# Editing a nanobody against a Tepidibacter FeoA protein

Target, a FeoA family protein from Tepidibacter: MQTTLKDLDIEKKCIVIGLLNDGISRRRMLDLGIVPGALIEGIRKSPLGEPKLYKIKGALIALRKEETVNILVKIVEK

Starting nanobody (VHH): QVQLQESGGGLVMTGGSLRLSCAVSGRTLSDLTIAWFRQAPGKEREFVSGMVWVVDRTYSADSVKDRFTISRDKTKNTVYLQMNSLKPEDTAVYYCAAKELSENLKSRRPSDYDYWGQGTQVTVSS

In silico complex, binder last:
Amino acid sequence: MQTTLKDLDIEKKCIVIGLLNDGISRRRMLDLGIVPGALIEGIRKSPLGEPKLYKIKGALIALRKEETVNILVKIVEK
Amino acid sequence: QVQLQESGGGLVMTGGSLRLSCAVSGRTLSDLTIAWFRQAPGKEREFVSGMVWVVDRTYSADSVKDRFTISRDKTKNTVYLQMNSLKPEDTAVYYCAAKELSENLKSRRPSDYDYWGQGTQVTVSS
């Protein structure tokens, strides 16, 4: 199932297809390892509900909805 | 495997409007980027507007972004290009094209698109 990272539930995994943003924000995501083929796991929400915590290439990275709507992913089973 | 058929072209006066349609068949659109290109006589084919279908994310050339709107109808597997405030320089053959979702999701290059329609003529008279 193809969607944006915003829709990835906690404890679920996805594979990055690509990025939908441009400019500096796109560069930042690439630098974080958010590249085609990368595996991302939803870990948990912060105490305030946002940002959400994701595991990307072994690192825990906090991302907000404004960022995750720009990451096209394929959900890995479930 | 993917077939694209444009319609809606024609003759229109400066300042007028047209809506182009691109009917897509042969497979589901969920794994495609669909884009409109145009080619005026003596010029190279240029990007107009595109959409990553599954997430309805659109992008347009700066020269048309305030006047042209790309949209979709999921029930008809159709992509539309609404063209408003038309100018003589918009005169061209308009092509619908598609590519598989890949690293360059929002490509503006004709060479990245694998499937092409036959084109529909748009003529804007002064």

Residues are numbered sequentially along each chain, without an antibody numbering scheme. All structures and outcomes here were computed, not measured.

The site included the target's strand residues Gln2, Thr3, Thr4, Ile17, Gly18, Leu19 and Leu72, loop residues Leu20, Asp22 and Pro36, and helical residues Arg26, Leu30, Val69 and Asn70. The nanobody met it mainly through CDR2 (Val52, Val54, Val55, Arg57) and CDR3 (Glu103, Leu105, Lys106). Each design was made from, and compared with, the best one so far, called the template.

## 1. V55I + L101Y + N104R

These edits were predicted to be advantageous, and the design became the template. In CDR2, Ile55 kept valine's contacts with the target's Thr3 and Leu72 and also reached Leu20. In CDR3, Tyr101 lay against the target's Ile17 and Leu72, which leucine had only grazed. Arg104, replacing an unengaged asparagine, formed a salt bridge with the target's Asp22 and rested against Arg26 despite their like charges.

The binder's Glu103 gained a salt bridge to that arginine and a backbone hydrogen bond to the target's Leu19, while Lys106 lost its bridge to Asp22. Fuller hydrophobic coverage may have helped, but no edit could be credited alone.

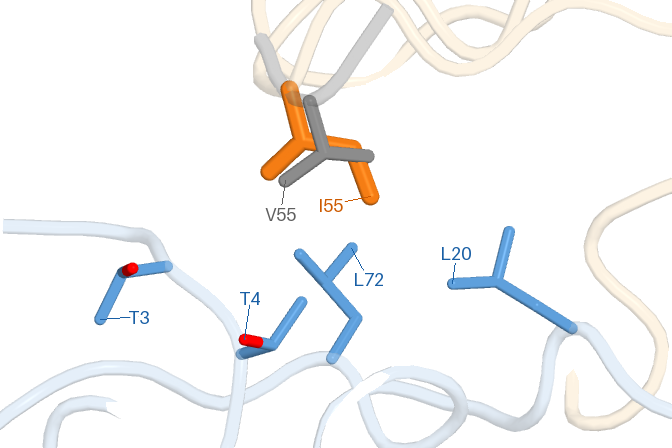
V55I beside the target's Thr3, Thr4, Leu20 and Leu72, with the old side chain gray, the new one orange and target residues blue. Dashes in these pictures mark polar contacts in a single prediction; the text follows the consensus of the predictions, so the two can differ.

## 2. S30A + I55T + R104Q

The design ranked far lower, with no reliable binding arrangement predicted. Ser30 in CDR1 had only brushed the target's Gln2. More plausible costs were the polar threonine facing the target's Leu20 and Leu72, and a neutral glutamine unable to form a salt bridge with Asp22.

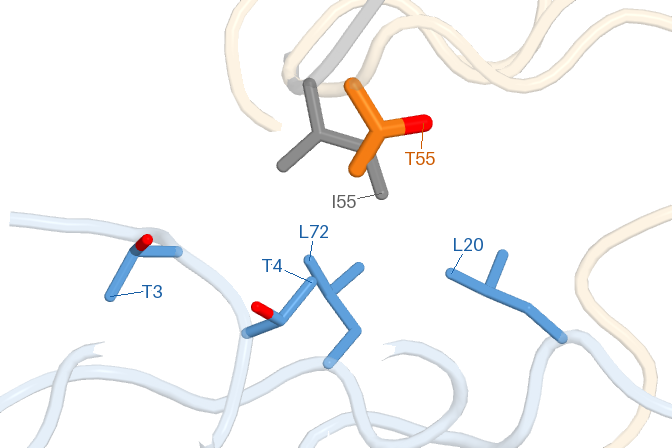
I55T with the target's Thr3, Thr4, Leu20 and Leu72.

## 3. R104P

This edit was predicted to destabilize the complex. Proline lost arginine's contacts with the target's Asp22 and Arg26. The binder's Glu103 and Leu105 also lost their backbone-to-backbone hydrogen bonds with the target's Leu19, although Glu103 bonded to it in another way. Proline restricts backbone shape, so it may have distorted the loop as well as shortening its reach.

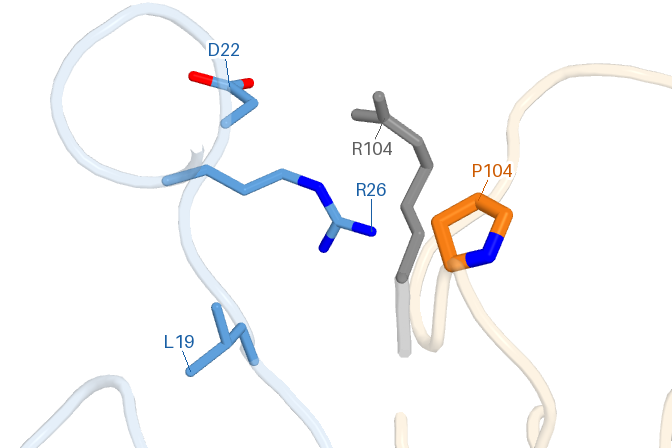
R104P with the target's Leu19, Asp22 and Arg26.

## 4. S30T + R57K + Y101W + L105F

The combination came out far behind, and the prediction could not place it confidently. The binder's Arg57 had hydrogen-bonded to the target's Asn70 and the backbone of Val69, a pattern that lysine's single amino group might not reproduce. The larger rings at 101 and 105 may also have crowded the surface around the target's Leu72.

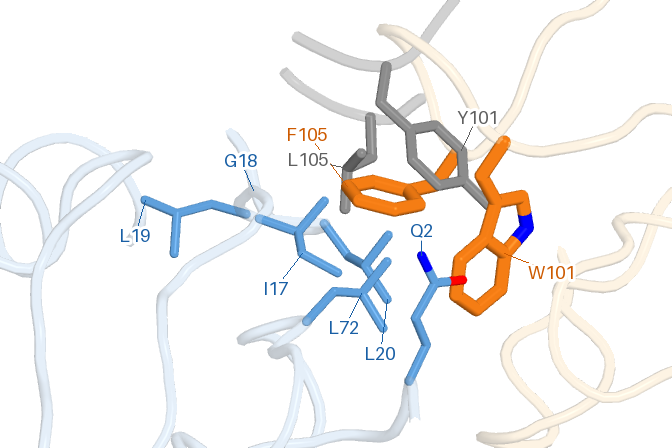
L105F and Y101W with the target's Gln2, Ile17, Gly18, Leu19, Leu20 and Leu72.

## 5. V54Y + S102D + R104N + K106V

These edits were predicted to be severely damaging, leaving no dependable model of the complex. Tyrosine added bulk where Val54 had met the target's Gln2 and Leu72, and aspartate put a charge near Ile17 and Gly18. The side chains that had reached the target's Asp22 and Leu20 from 104 and 106 were also replaced. Any of these could have contributed.

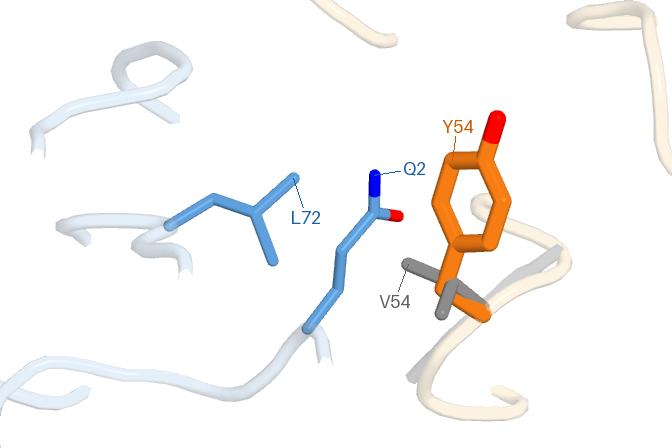
V54Y with the target's Gln2 and Leu72.

## 6. V54L + R57K + S102T + E103N

Although chemically modest, this set ranked far lower and yielded no trustworthy placement. It altered the hydrogen-bonding group at 57, removed the charge that paired Glu103 with the target's Arg26, and enlarged residues 54 and 102. The separate effects could not be resolved.

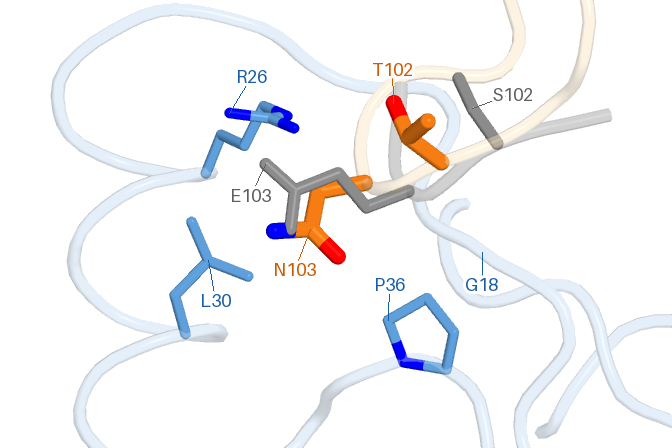
E103N and S102T with the target's Gly18, Arg26, Leu30 and Pro36.

## 7. V54Q + Y101F + L105T

The design came out behind in the prediction. Gln54 only skimmed the target's Gln2 and lost valine's contact with Leu72. Phe101 preserved tyrosine's packing on the target's Ile17 and Leu72, while Thr105 covered less surface than leucine but added a hydrogen bond to the Leu19 backbone. The binder's Ile55 and Arg57 both lost touch with the target's Leu20, so looser CDR2 packing was one possible cause.

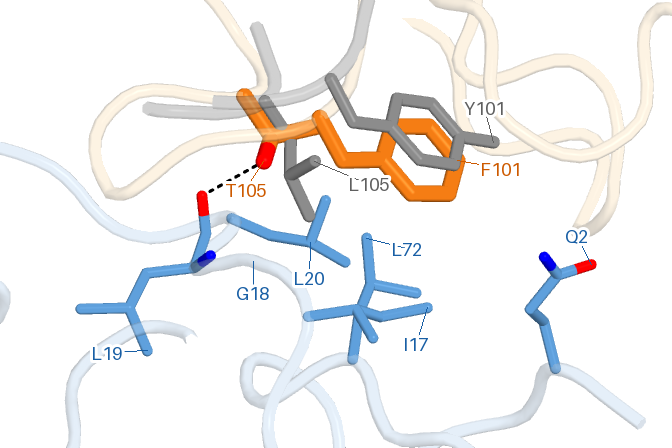
L105T and Y101F with the target's Gln2, Ile17, Gly18, Leu19, Leu20 and Leu72.

## 8. I34M + I55V + K99G + Y101L

This design ranked lower. Positions 34 and 99 made no lasting target contact before or after. Val55 exchanged the target's Leu20 for Thr4, and Leu101 exchanged Ile17 for Gln2. The binder's Glu103 also lost its bonds to the target's Leu19 and Arg26. The larger side chains at 55 and 101 may have seated the loops better, though indirect effects of the other edits remained possible.

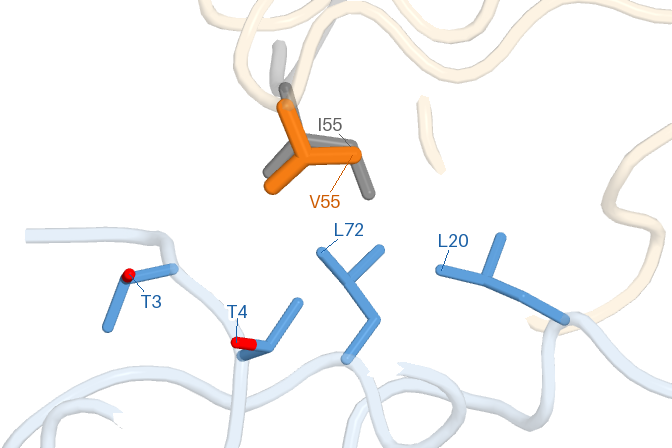
I55V with the target's Thr3, Thr4, Leu20 and Leu72.

## 9. T33V + D56G + Y101L + R104N

The prediction found these edits damaging. Residues 33 and 56 stayed clear of the target, and Leu101 still reached the target's Ile17 and Leu72, plus Gln2. Asn104, however, contacted neither Asp22 nor Arg26. Together with the proline result, this suggested a benefit from a long side chain at 104, although packing by the binder's Val52 and Val54 also diminished.

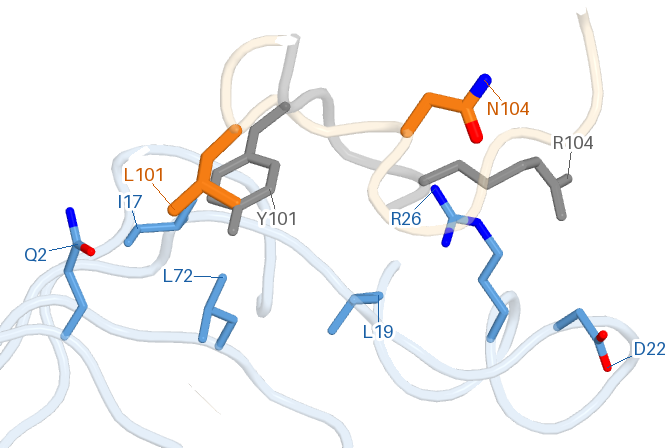
Y101L and R104N with the target's Gln2, Ile17, Leu19, Asp22, Arg26 and Leu72.

## 10. R104K

Lysine was predicted to be tolerated, ranking about level with the template, which kept its arginine. Lys104 still leaned on the target's Arg26 but made no salt bridge with Asp22. That bridge therefore appeared dispensable, and the packing of a long side chain may have mattered more.

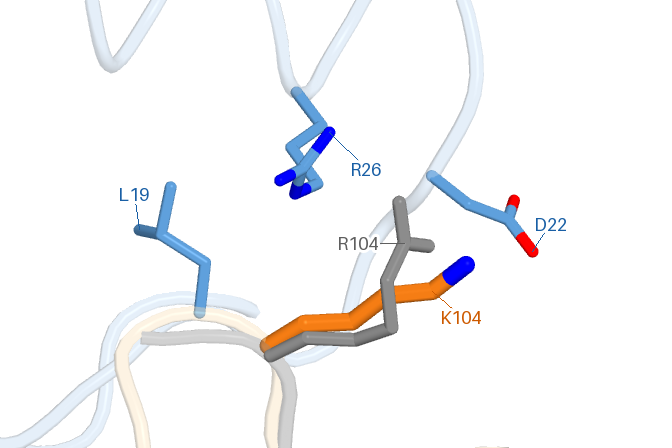
R104K with the target's Leu19, Asp22 and Arg26.

## 11. R57P + Y101L + E103L

The design fell far behind, without a convincing predicted complex. Proline could not supply Arg57's hydrogen bonds to the target's Val69 and Asn70, and leucine could not supply Glu103's charge opposite Arg26. Y101L had appeared in milder setbacks, which cast more suspicion on the other edits.

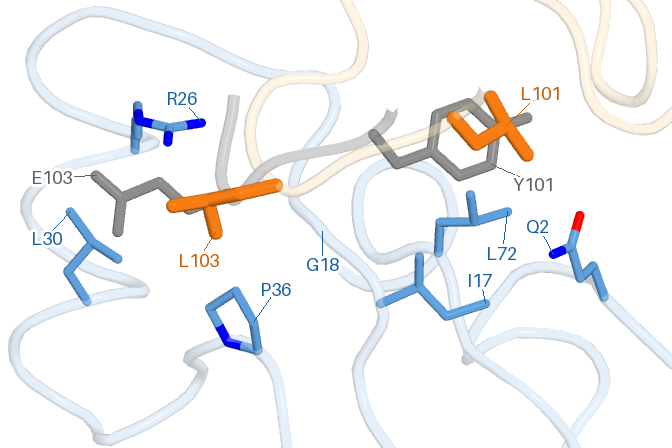
E103L and Y101L with the target's Gln2, Ile17, Gly18, Arg26, Leu30, Pro36 and Leu72.

## 12. I55N + R57F + R104Q

These edits were predicted to destabilize the complex greatly, and its geometry became uncertain. Asparagine put a polar group where Ile55 had met the target's Leu20 and Leu72, while phenylalanine offered no side-chain hydrogen bonds to Val69 or Asn70. Either mismatch could have added to the loss of Arg104.

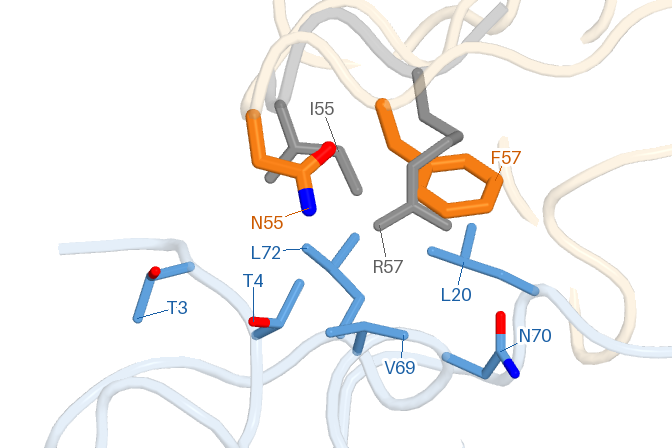
I55N and R57F with the target's Thr3, Thr4, Leu20, Val69, Asn70 and Leu72.

## 13. L105S

This edit was predicted to stabilize the complex and was carried into a new template. Serine gave up leucine's packing on the target's Gly18, Leu19, Leu20 and Leu72. It kept the backbone-to-backbone hydrogen bond with Leu19 and added a further bond to that backbone. The binder's Ser102 replaced Glu103 as another backbone partner of Leu19, and Val52 reached Leu72.

A small hydroxyl-bearing residue may have let CDR3 settle along the target's strand. Threonine had made similar bonds in design 7, but its extra methyl group or the accompanying edits could have offset any benefit.

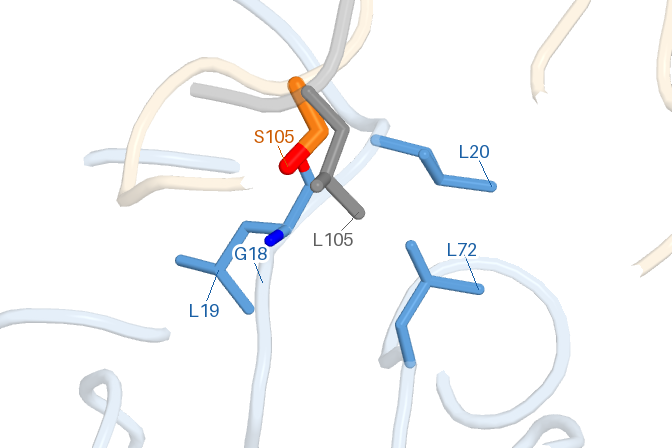
L105S with the target's Gly18, Leu19, Leu20 and Leu72.

## 14. V54L + R57F + E103Q + R104I

The combination ranked far lower than the new template and could not be positioned reliably. It again removed Arg57's hydrogen-bonding group, and it neutralized Glu103, which had paired with the target's Arg26 while lying against Leu30 and Pro36. Branched Ile104 might also have fitted Arg26 poorly, and Leu54 added bulk beside the target's Gln2.

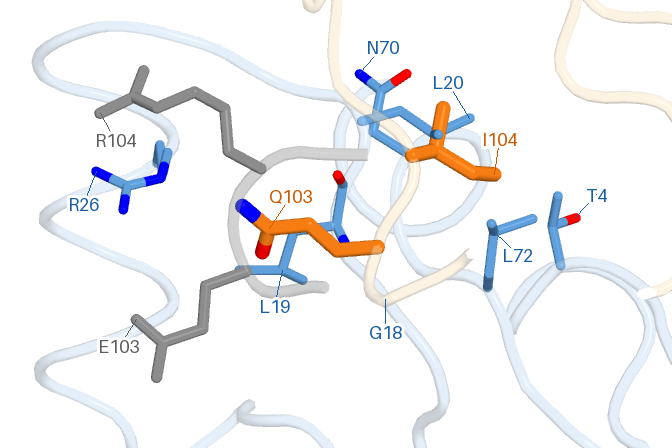
R104I and E103Q, overlaid on the template's pose, with the target's Thr4, Gly18, Leu19, Leu20, Arg26, Asn70 and Leu72.

## 15. S30E + I55H + K106T

Severe damage was predicted, with no well-defined complex. Histidine's polar ring may have been a poor substitute for Ile55 against the target's Thr3, Thr4 and Leu72. Threonine also lacked the long chain that Lys106 had laid on the target's Leu20. The effect of the new charge at 30 was unclear.

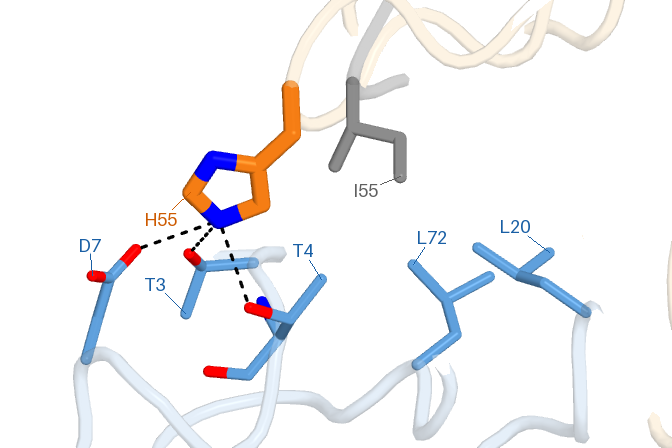
I55H with the target's Thr3, Thr4, Asp7, Leu20 and Leu72.

## 16. V54K

This edit alone put the design far behind and left its placement unresolved. Val54 had rested only against the target's Gln2, so the old contacts hardly explained so large an effect. A long, charged side chain may have been difficult to accommodate there.

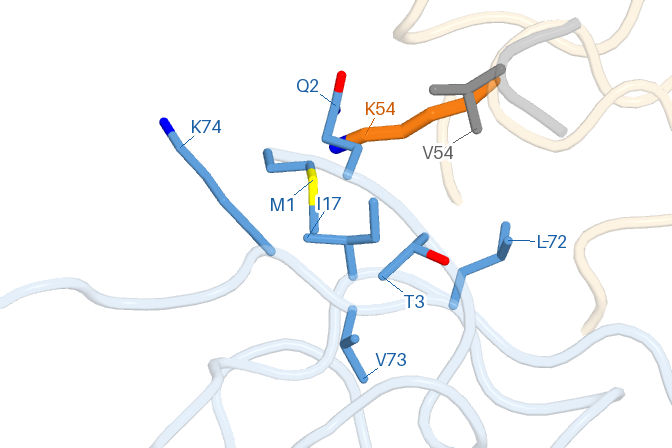
V54K, overlaid on the template's pose, with the target's Met1, Gln2, Thr3, Ile17, Leu72, Val73 and Lys74.

## 17. S30D + Y101L + R104F + K106G

The design ranked far lower, and no credible arrangement emerged. It removed the ring lying on the target's Ile17 and Leu72, put a rigid ring opposite Arg26, and deleted the side chain covering Leu20. These CDR3 edits seemed likelier causes than the one at peripheral position 30.

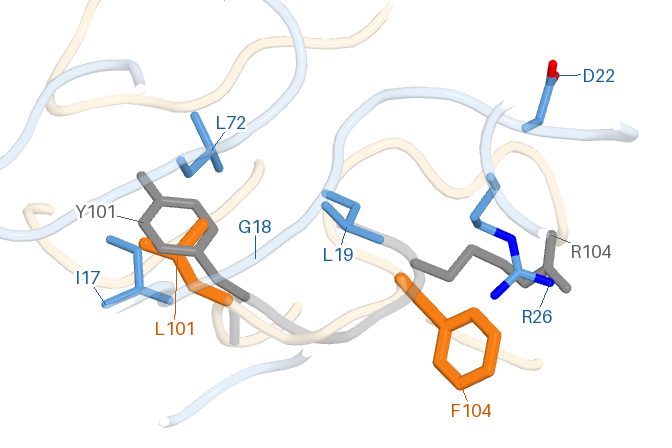
R104F and Y101L with the target's Ile17, Gly18, Leu19, Asp22, Arg26 and Leu72.

## 18. L29A + S30D + V54T + S102G

The design came out ahead in the prediction and became the template. Threonine, similar in shape to valine, kept the packing on the target's Gln2, added a hydrogen bond to it and reached Leu72. Gly102 retained serine's backbone bond with the target's Leu19. Ala29 made no steady contact, and Asp30 only grazed Gln2. The binder's Glu103 lost its salt bridge with the target's Arg26, so that pairing appeared nonessential. Thr54 offered the most visible explanation, but it was never tested alone.

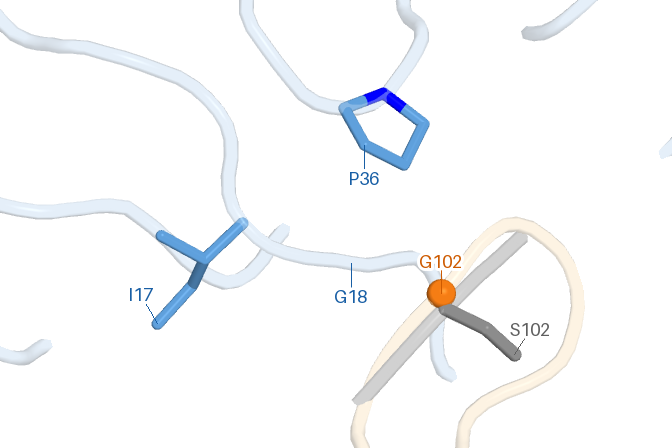
S102G with the target's Ile17, Gly18 and Pro36.

## What the predictions favor

Design 18 was the best overall, ranking far above the start with a confidently predicted interface. It carried L29A + S30D + V54T + V55I + L101Y + S102G + N104R + L105S.

Final sequence: QVQLQESGGGLVMTGGSLRLSCAVSGRTADDLTIAWFRQAPGKEREFVSGMVWTIDRTYSADSVKDRFTISRDKTKNTVYLQMNSLKPEDTAVYYCAAKEYGERSKSRRPSDYDYWGQGTQVTVSS

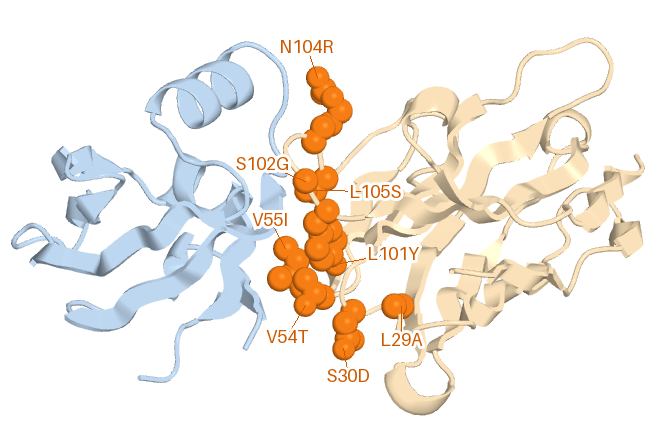
The whole final complex, with the target pale blue, the binder pale orange and side chains that differ from the start as orange spheres.

In CDR3, the predictions favor backbone pairing with the target's Leu19, made by small residues at 102 and 105. Serine at 105 was the one improvement traced to a single edit. Around that pairing, they favor an aromatic ring at 101 over the target's Ile17 and Leu72, Glu103 against Leu30 and Pro36, arginine or lysine at 104 along Arg26, and Lys106 on Leu20. Salt bridges appeared less important than fit.

In CDR2, they favor Val52 on the target's Leu20, isoleucine at 55 over Thr3 and Leu72, and a compact residue such as threonine at 54, which joined CDR1's Asp31 in hydrogen-bonding to Gln2. Arg57, bonded to the target's Val69 and Asn70, appears worth keeping: every design that replaced it ranked far lower, though always with other edits.

The clearest things to avoid are lysine at 54 and proline at 104. On weaker evidence from combined edits, the predictions also disfavor other large residues at 54, polar residues at 55, and replacement of Glu103 or Lys106.